The target was a DUF1492 domain-containing protein.

Target sequence: MTELQEQNEKKKEYLNSYKNLCRKLKSLEEQLQSLREVEQSAKIQSISDMPHGSKQSDLSDYIVRLDKILSKVIRTKQECMDKKLEIENHIADMPDGIESSILHKRYIEFKTWEQICVDMDYSWRQTHRLHSKALSNFIMA

Starting minibinder: MTRAERRQAIIEELARQYLKVMDQISYEFYKADVKGEPMDERKFNRLEARRIELVDQIFEVFA

Predicted starting complex, target first:
């Protein structure tokens, strides 16, 4: 792999960081929803069985588990928002509008290569050539 | 009413309030993420502070 190809792979890794945070966020939101559903199913016994043992500990543990996940959801939403703006600012600094448009469609709008080809009226080959050129001209820092 | 029963009742009420705050936070995100409304940052900050306070209170009762 050439030095240019290695730099372009690092730039793709950076540009994909927003998508990766969005996937992490979706996973955390699913965990939170799943934990809420389990709690609602488990509440049936608490009314009929008042005097038994570790109800306080179970409920406290449940709230702590929810809070840990919810804290990560909130933090990850903030990270997503911050990373999106960071990447968009770097894309907007590019002098070539076609190159910046391809990067925005791919890495911010999450469009497939086929959708980008249709949007921009380019062939598959031309789209990938321009994407490689856009990566070469993209400044990460 | 025993000390353990009093503590359990306090924890149950704190947990109820926590779940309500959690639902309110989720609704603020729903408005921003789905309806496209700007985040009401003052309301969100109040809810976040209340969430943290409730968790601290639950730990204090448990300790």
């Amino acid at each position: 792999m050439t030095e240019l190809q290695e730099q372009n792979e690092k730039k793709k890794e950076y540009l994909n960081s927003y998508k990766n945070l969005c996937r992490k966020l979706k996973s955390l939101e699913e965990q939170l929803q799943s934990l809420r559903e389990v709690e609602q199913s488990a509440k049936i016994q608490s009314i009929s069985d008042m005097p038994h043992g570790s109800k306080q500990s179970d409920l406290s543990d449940y709230i702590v588990r929810l809070d840990k996940i919810l804290s990560k959801v909130i933090r990850t939403k903030q990270e997503c928002m911050d990373k999106k703006l960071e990447i968009e600012n770097h894309i907007a600094d590019m002098p070539d509008g076609i190159e910046s448009s391809i990067l925005h469609k791919r890495y911010i709008e999450f469009k497939t290569w086929e959708q980008i080809c249709v949007d921009m009226d380019y062939s598959w080959r031309q789209t990938h050539r321009l994407h490689s050129k856009a990566l070469s001209n993209f400044i990460m820092a | 009413m025993t000390r353990a029963e009093r503590r359990q009742a306090i924890i149950e009420e704190l947990a109820r309030q926590y779940l309500k705050v959690m639902d309110q936070i989720s609704y603020e995100f729903y408005k921003a993420d789905v309806k496209g409304e700007p985040m009401d940052e003052r309301k969100f900050n109040r809810l976040e502070a209340r969430r943290i306070e409730l968790v601290d209170q639950i730990f204090e009762v448990f300790a």

All structures, and all verdicts on whether binding rose, fell or held steady, were computed rather than measured.

The first variant made the replacements M22->A and F29->Y in the first helix of the starting design, which served as the current lead. M22 had rested against target L32, R36, L66 and L70, and F29 against target I74 and K77. In silico, the pair lowered affinity sharply. No reliable bound arrangement emerged. Alanine probably left a largely hydrophobic patch uncovered, although the new tyrosine hydroxyl could also have contributed.

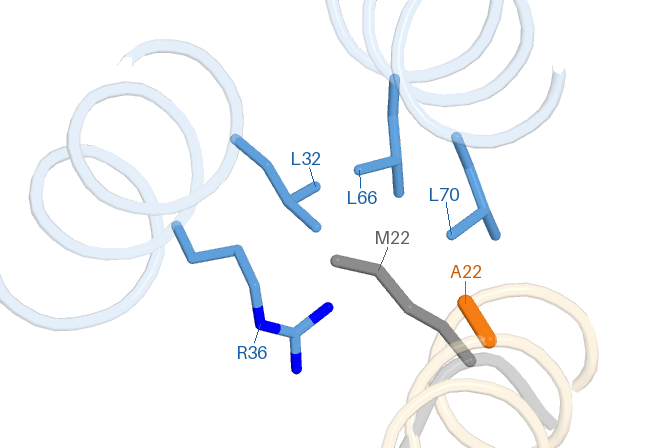
M22->A is shown beside target L32, R36, L66 and L70, with the old side chain gray, the new one orange and target residues blue. Only one of the repeated predictions is pictured each time, with dashes for its possible hydrogen bonds; a bond that most other predictions lack is treated as absent in the text.

I58->S changed a residue in the binder's second helix that had contacted target S60 and I63. The predicted result was a far looser binder than the current lead. Its position on the target was uncertain, but a small, polar serine would plausibly fail to cover target I63 as isoleucine had.

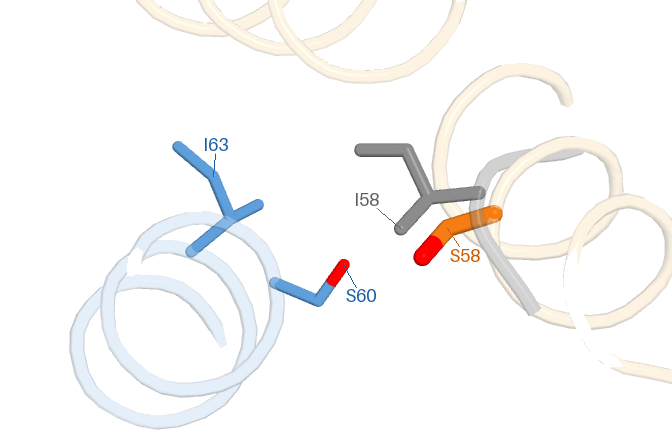
I58->S is overlaid on the lead's pose, near target S60 and I63.

F29->V and F59->M removed two aromatic rings from the binder, the first lying against target I74 and K77 and the second against target V64. With these swapped in, the design ended up a much weaker predicted binder. It could not be placed with confidence. Valine may have been too short to fill the ring's space, but neither replacement was tested alone.

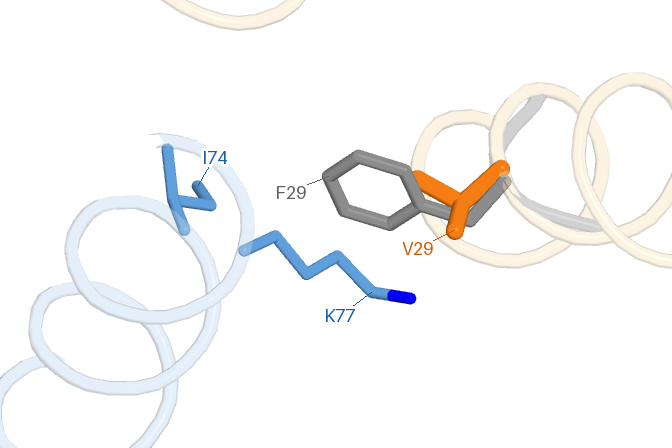
F29->V is overlaid on the lead's pose, near target I74 and K77.

I25->F enlarged a first-helix residue that had only grazed target I74. The thing to know about this replacement was that it greatly weakened the modelled interaction. No dependable complex was available to show why. A light contact need not imply spare room, and the rigid ring may have crowded the target's helix.

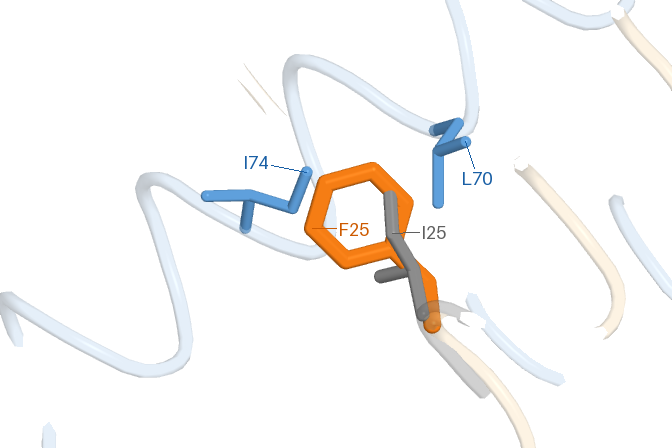
I25->F is overlaid on the lead's pose, near target L70 and I74.

D23->K reversed the charge of a first-helix residue that had formed a salt bridge with target R36. Within the binder, this change decreased predicted affinity steeply. The binding geometry was left unresolved, but the likely cost was the loss of the salt bridge, perhaps compounded by repulsion between lysine and arginine.

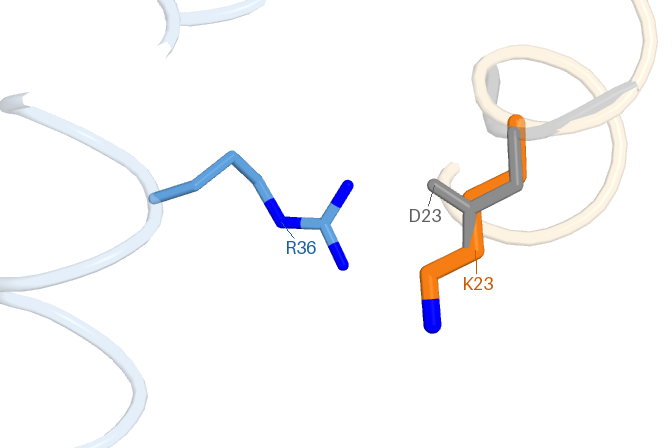
D23->K is overlaid on the lead's pose, near target R36.

L19->D and M22->A altered successive turns of the binder's first helix. L19 had touched target R36 and I63, while M22 had spanned target L32, R36, L66 and L70. By computation, the two lowered affinity by a wide margin, and no trustworthy placement resulted. Aspartate might in principle pair with target R36, but any such benefit was apparently outweighed by stripping away two hydrophobic side chains.

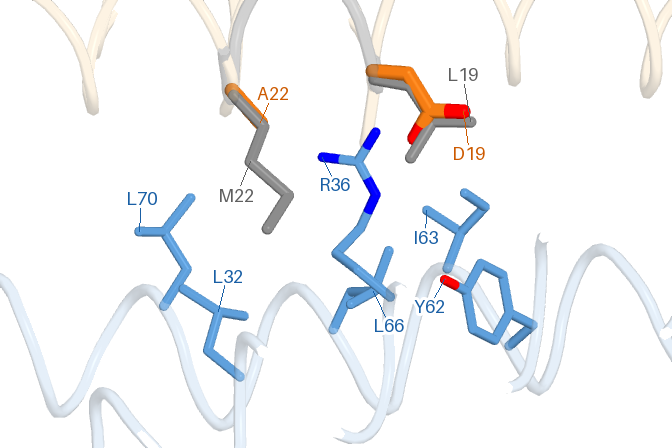
L19->D and M22->A are overlaid on the lead's pose, among target L32, R36, Y62, I63, L66 and L70.

Q8->Y and I25->Y put two tyrosines into the first helix. Q8 had lain against target K55 and Q56 and hydrogen-bonded to the latter's backbone, whereas I25 had just brushed target I74. This binder was expected to hold far more loosely than the current lead. Its contacts could not be assigned reliably. A ring at position 25 was again a suspect, though losing the glutamine's hydrogen bond could also have mattered.

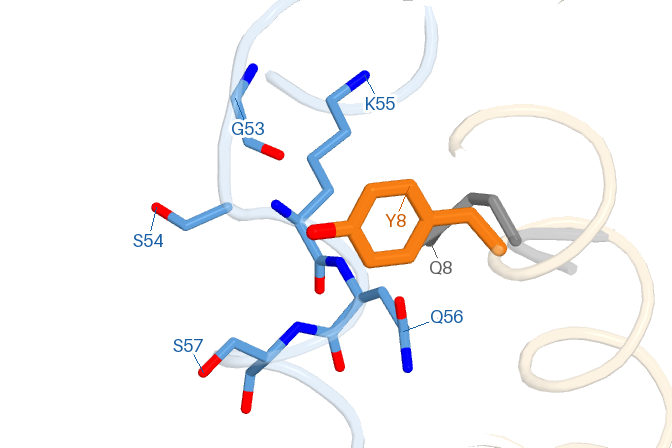
Q8->Y is overlaid on the lead's pose, beside target G53, S54, K55, Q56 and S57.

F59->K replaced the second-helix ring that had leaned on target V64. With lysine swapped in, the design came out a stronger predicted binder and became the current lead. K59 still met target V64, presumably through the hydrocarbon part of its side chain. Elsewhere, binder E48 gained contact with target I74, and binder R51 lost its hydrogen bond to target S71. Lysine may have suited a partly exposed site, where its stem could pack while its charge stayed in water.

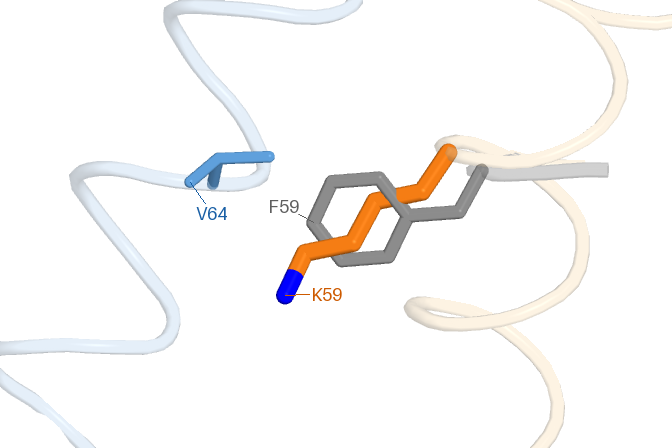
F59->K is shown beside target V64.

On this new background, D23->G and F44->E changed one residue in each binder helix. D23 had paired with target R36, and F44 had skimmed target I74 and Q78. The point to note was that together they severely weakened the predicted interaction. No convincing complex was obtained. Glycine could not keep the salt bridge and tends to destabilize helices, while glutamate brought charge near a hydrophobic residue, so either could have been responsible.

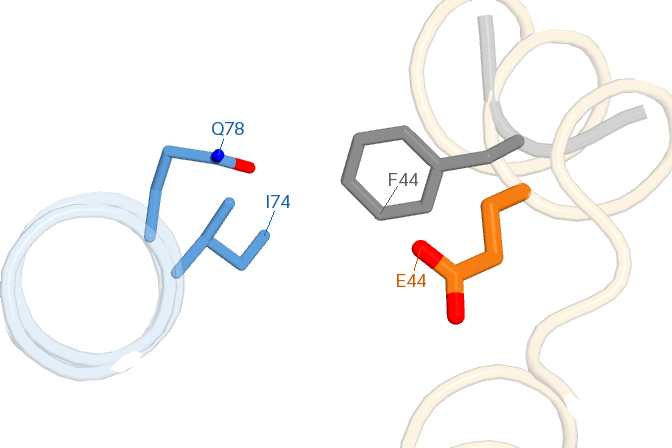
F44->E is shown beside target I74 and Q78.

E48->M and F62->H both lay in the second helix, where E48 had contacted target I74 and F62 had contacted target S57 and S60. Within the binder, these changes left predicted affinity about the same, and they were not kept. Both new side chains retained the old partners. Binder F29 added contacts with target Q78 and M81, and binder F44 settled against target I74. However, binder L19 lost target I63, and binder M22 lost target L32 and L66. The gains and losses may have cancelled.

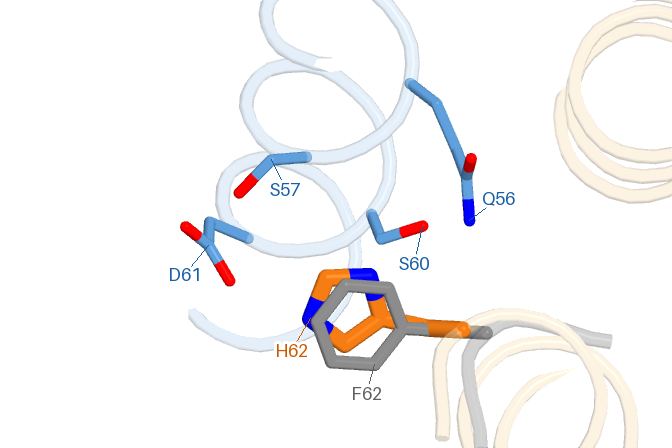
F62->H is shown with target Q56, S57, S60 and D61.

Q8->S and A15->R shortened one first-helix side chain and lengthened another. Q8 had engaged target K55 and Q56, including the backbone hydrogen bond, and A15 had sat against target L59 and I63. In silico, affinity fell far below that of the current lead. S8 scarcely reached target Q56. R15 kept target I63 and formed a salt bridge with target E39, but lost target L59 and approached the like-charged target K43. Binder L19 also lost target I63, while binder F29 gained target M81. The new salt bridge apparently could not repay the disruption around it.

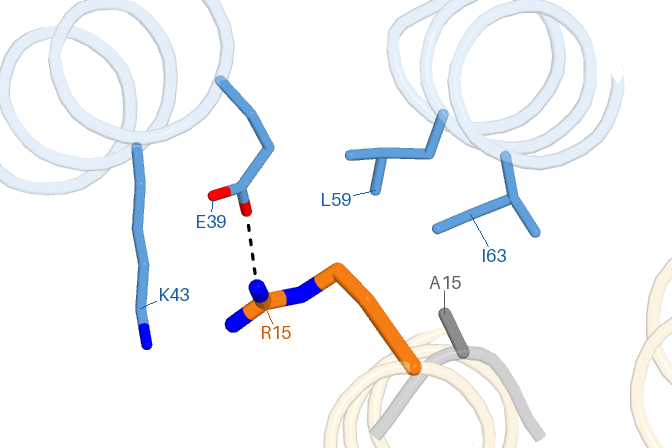
A15->R is shown among target E39, K43, L59 and I63.

L19->I moved the branch point of a first-helix side chain that had rested on target I63. The binder was predicted to be on par with the current lead, which stayed in place. I19 preserved that contact, although binder M22 slipped away from target L32. Similar size and hydrophobicity seemed to be enough here.

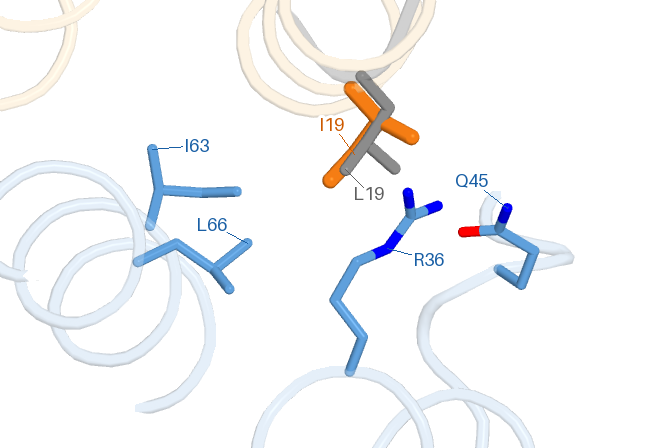
L19->I is shown among target R36, Q45, I63 and L66.

I11->V trimmed one carbon from a first-helix residue that had touched target Q56 and L59. With valine swapped in, the design was expected to bind much like the current lead, and it was not carried forward. V11 kept target L59 but lost target Q56. Meanwhile binder F29 gained target M81, and binder F62 lost target S57. The full reach of isoleucine appeared unnecessary.

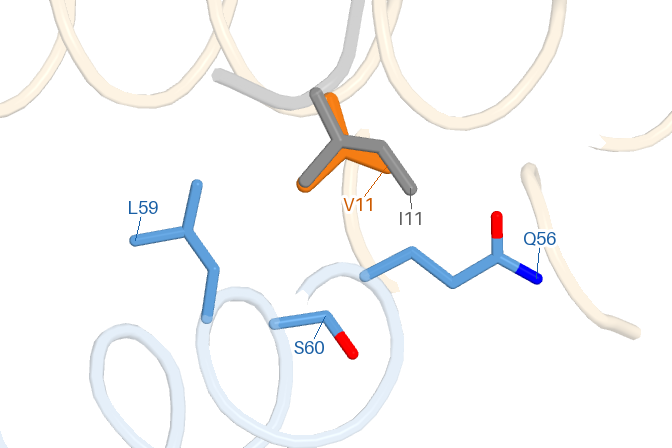
I11->V is shown with target Q56, L59 and S60.

F44->Y added a hydroxyl to the second-helix ring that had lightly touched target I74 and Q78. The thing to know was that it weakened the computed interaction. Y44 grazed only target I74. Binder E48 lost its contact with that residue, while binder R51 regained its hydrogen bond to target S71. These small shifts did not clearly explain the result, though polarity at position 44 may have been unfavorable.

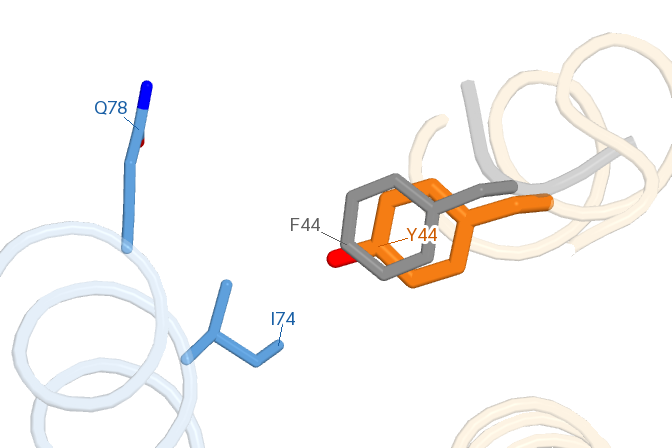
F44->Y is shown beside target I74 and Q78.

A15->V added two methyl groups to the first-helix residue nestled against target L59 and I63. Within the binder, this change greatly decreased predicted affinity. V15 retained only target I63, and binder Q8 lost its hydrogen bond to the backbone of target Q56. Taken with the earlier arginine variant, this suggested that the helices approached too closely here for a larger side chain, even a hydrophobic one.

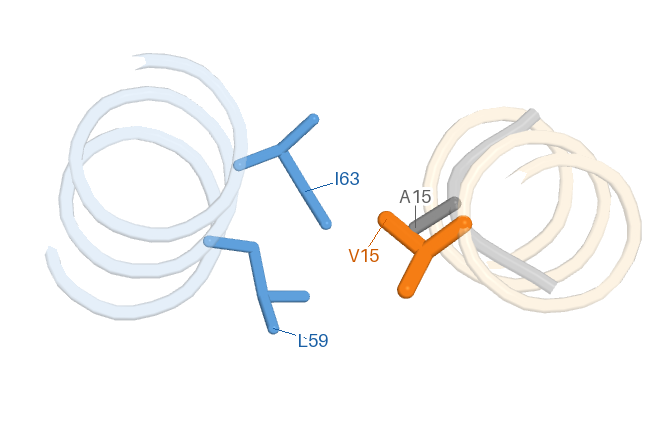
A15->V is shown beside target L59 and I63.

A32->R and F62->A lengthened a side chain in the first helix and shortened one in the second. A32 had made no consistent contact with the target, while F62 had lain against target S57 and S60. In silico, the pair raised affinity, and this variant became the current lead. R32 hydrogen-bonded to the backbone of target K77 and lay against target M81. A62 only brushed target Q56 and S60, and binder F44 gained firmer contact with target I74. Arginine's reach plausibly extended the interface, but its effect could not be separated from that of removing the ring.

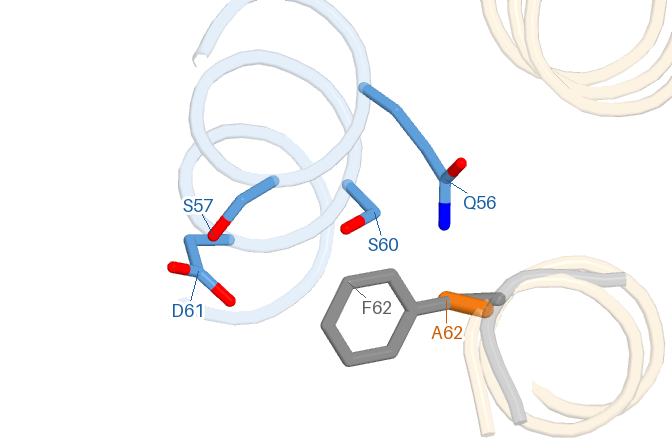
F62->A is shown with target Q56, S57, S60 and D61.

I11->S and V55->K replaced a hydrophobic residue in each binder helix. In the current lead, I11 had contacted target Q56, L59 and S60, and V55 had contacted target D67. Predicted binding came out roughly level, so neither replacement was retained. S11 made only glancing contact with target Q56 and L59, and binder E12 lost target L59. Binder K55 lay against target D67 without a salt bridge, while the backbone of binder V61 gained a hydrogen bond to target Q56. Either position 11 was tolerant or the other changes compensated.

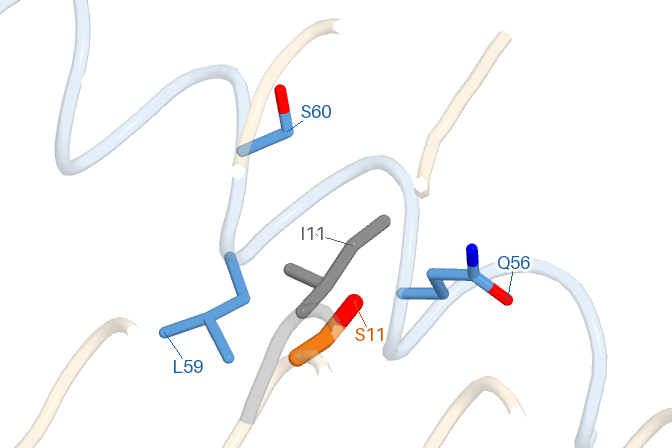
I11->S is shown with target Q56, L59 and S60.

S26->L and E48->N changed a first-helix serine that had lacked any lasting target contact and a second-helix glutamate that had touched target I74. With both swapped in, the design ended up a stronger predicted binder and took over as the current lead. L26 reached target L70, N48 barely met target I74, and binder M22 lost target L32. The new leucine-to-leucine contact was a plausible source of the gain, since it could bury more hydrophobic surface, although no variant isolated it.

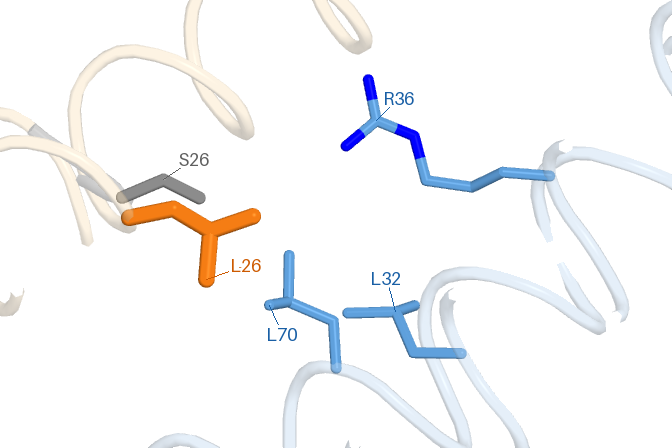
S26->L is shown among target L32, R36 and L70.

That variant was the best overall and was predicted to bind far better than the start. It carried S26->L, A32->R, E48->N, F59->K and F62->A.

Final sequence: MTRAERRQAIIEELARQYLKVMDQILYEFYKRDVKGEPMDERKFNRLNARRIELVDQIKEVAA

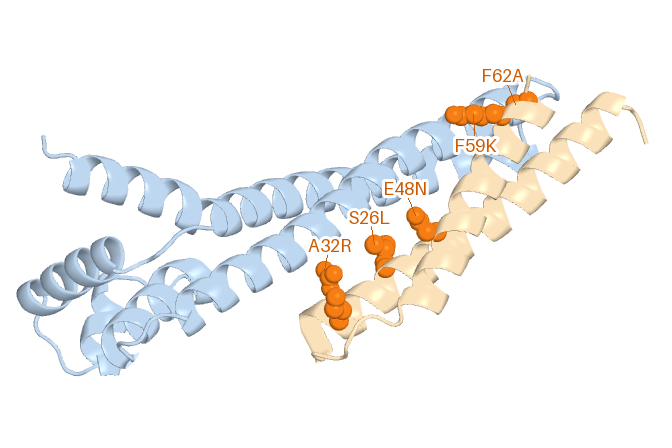
The whole final complex is shown with the target pale blue, the binder pale orange and the side chains that differ from the start as orange spheres.

The predictions favored a binder that covered the target's hydrophobic stripe of L59, I63, L66, L70 and I74. On the binder, this meant a small alanine at 15, leucine or isoleucine at 19, and isoleucine at 25 and 58. Binder M22, L26 and F29 added nonpolar cover, though their evidence came only from paired replacements. Polar contacts flanked the stripe: binder D23 paired with target R36, and binder Q8 and R32 hydrogen-bonded to the target backbone at Q56 and K77, respectively. Binder Y18 and R51 engaged target D67, and binder D33 paired with target K77, but these three were never varied.

The predictions also preferred lysine to phenylalanine at binder position 59 and allowed some latitude at 11, 48, 55 and 62. They argued against extra bulk at 15, aromatic rings at 25, loss of the acidic side chain at 23, more polar replacements for F44, and small or polar residues in place of the binder's central hydrophobic side chains.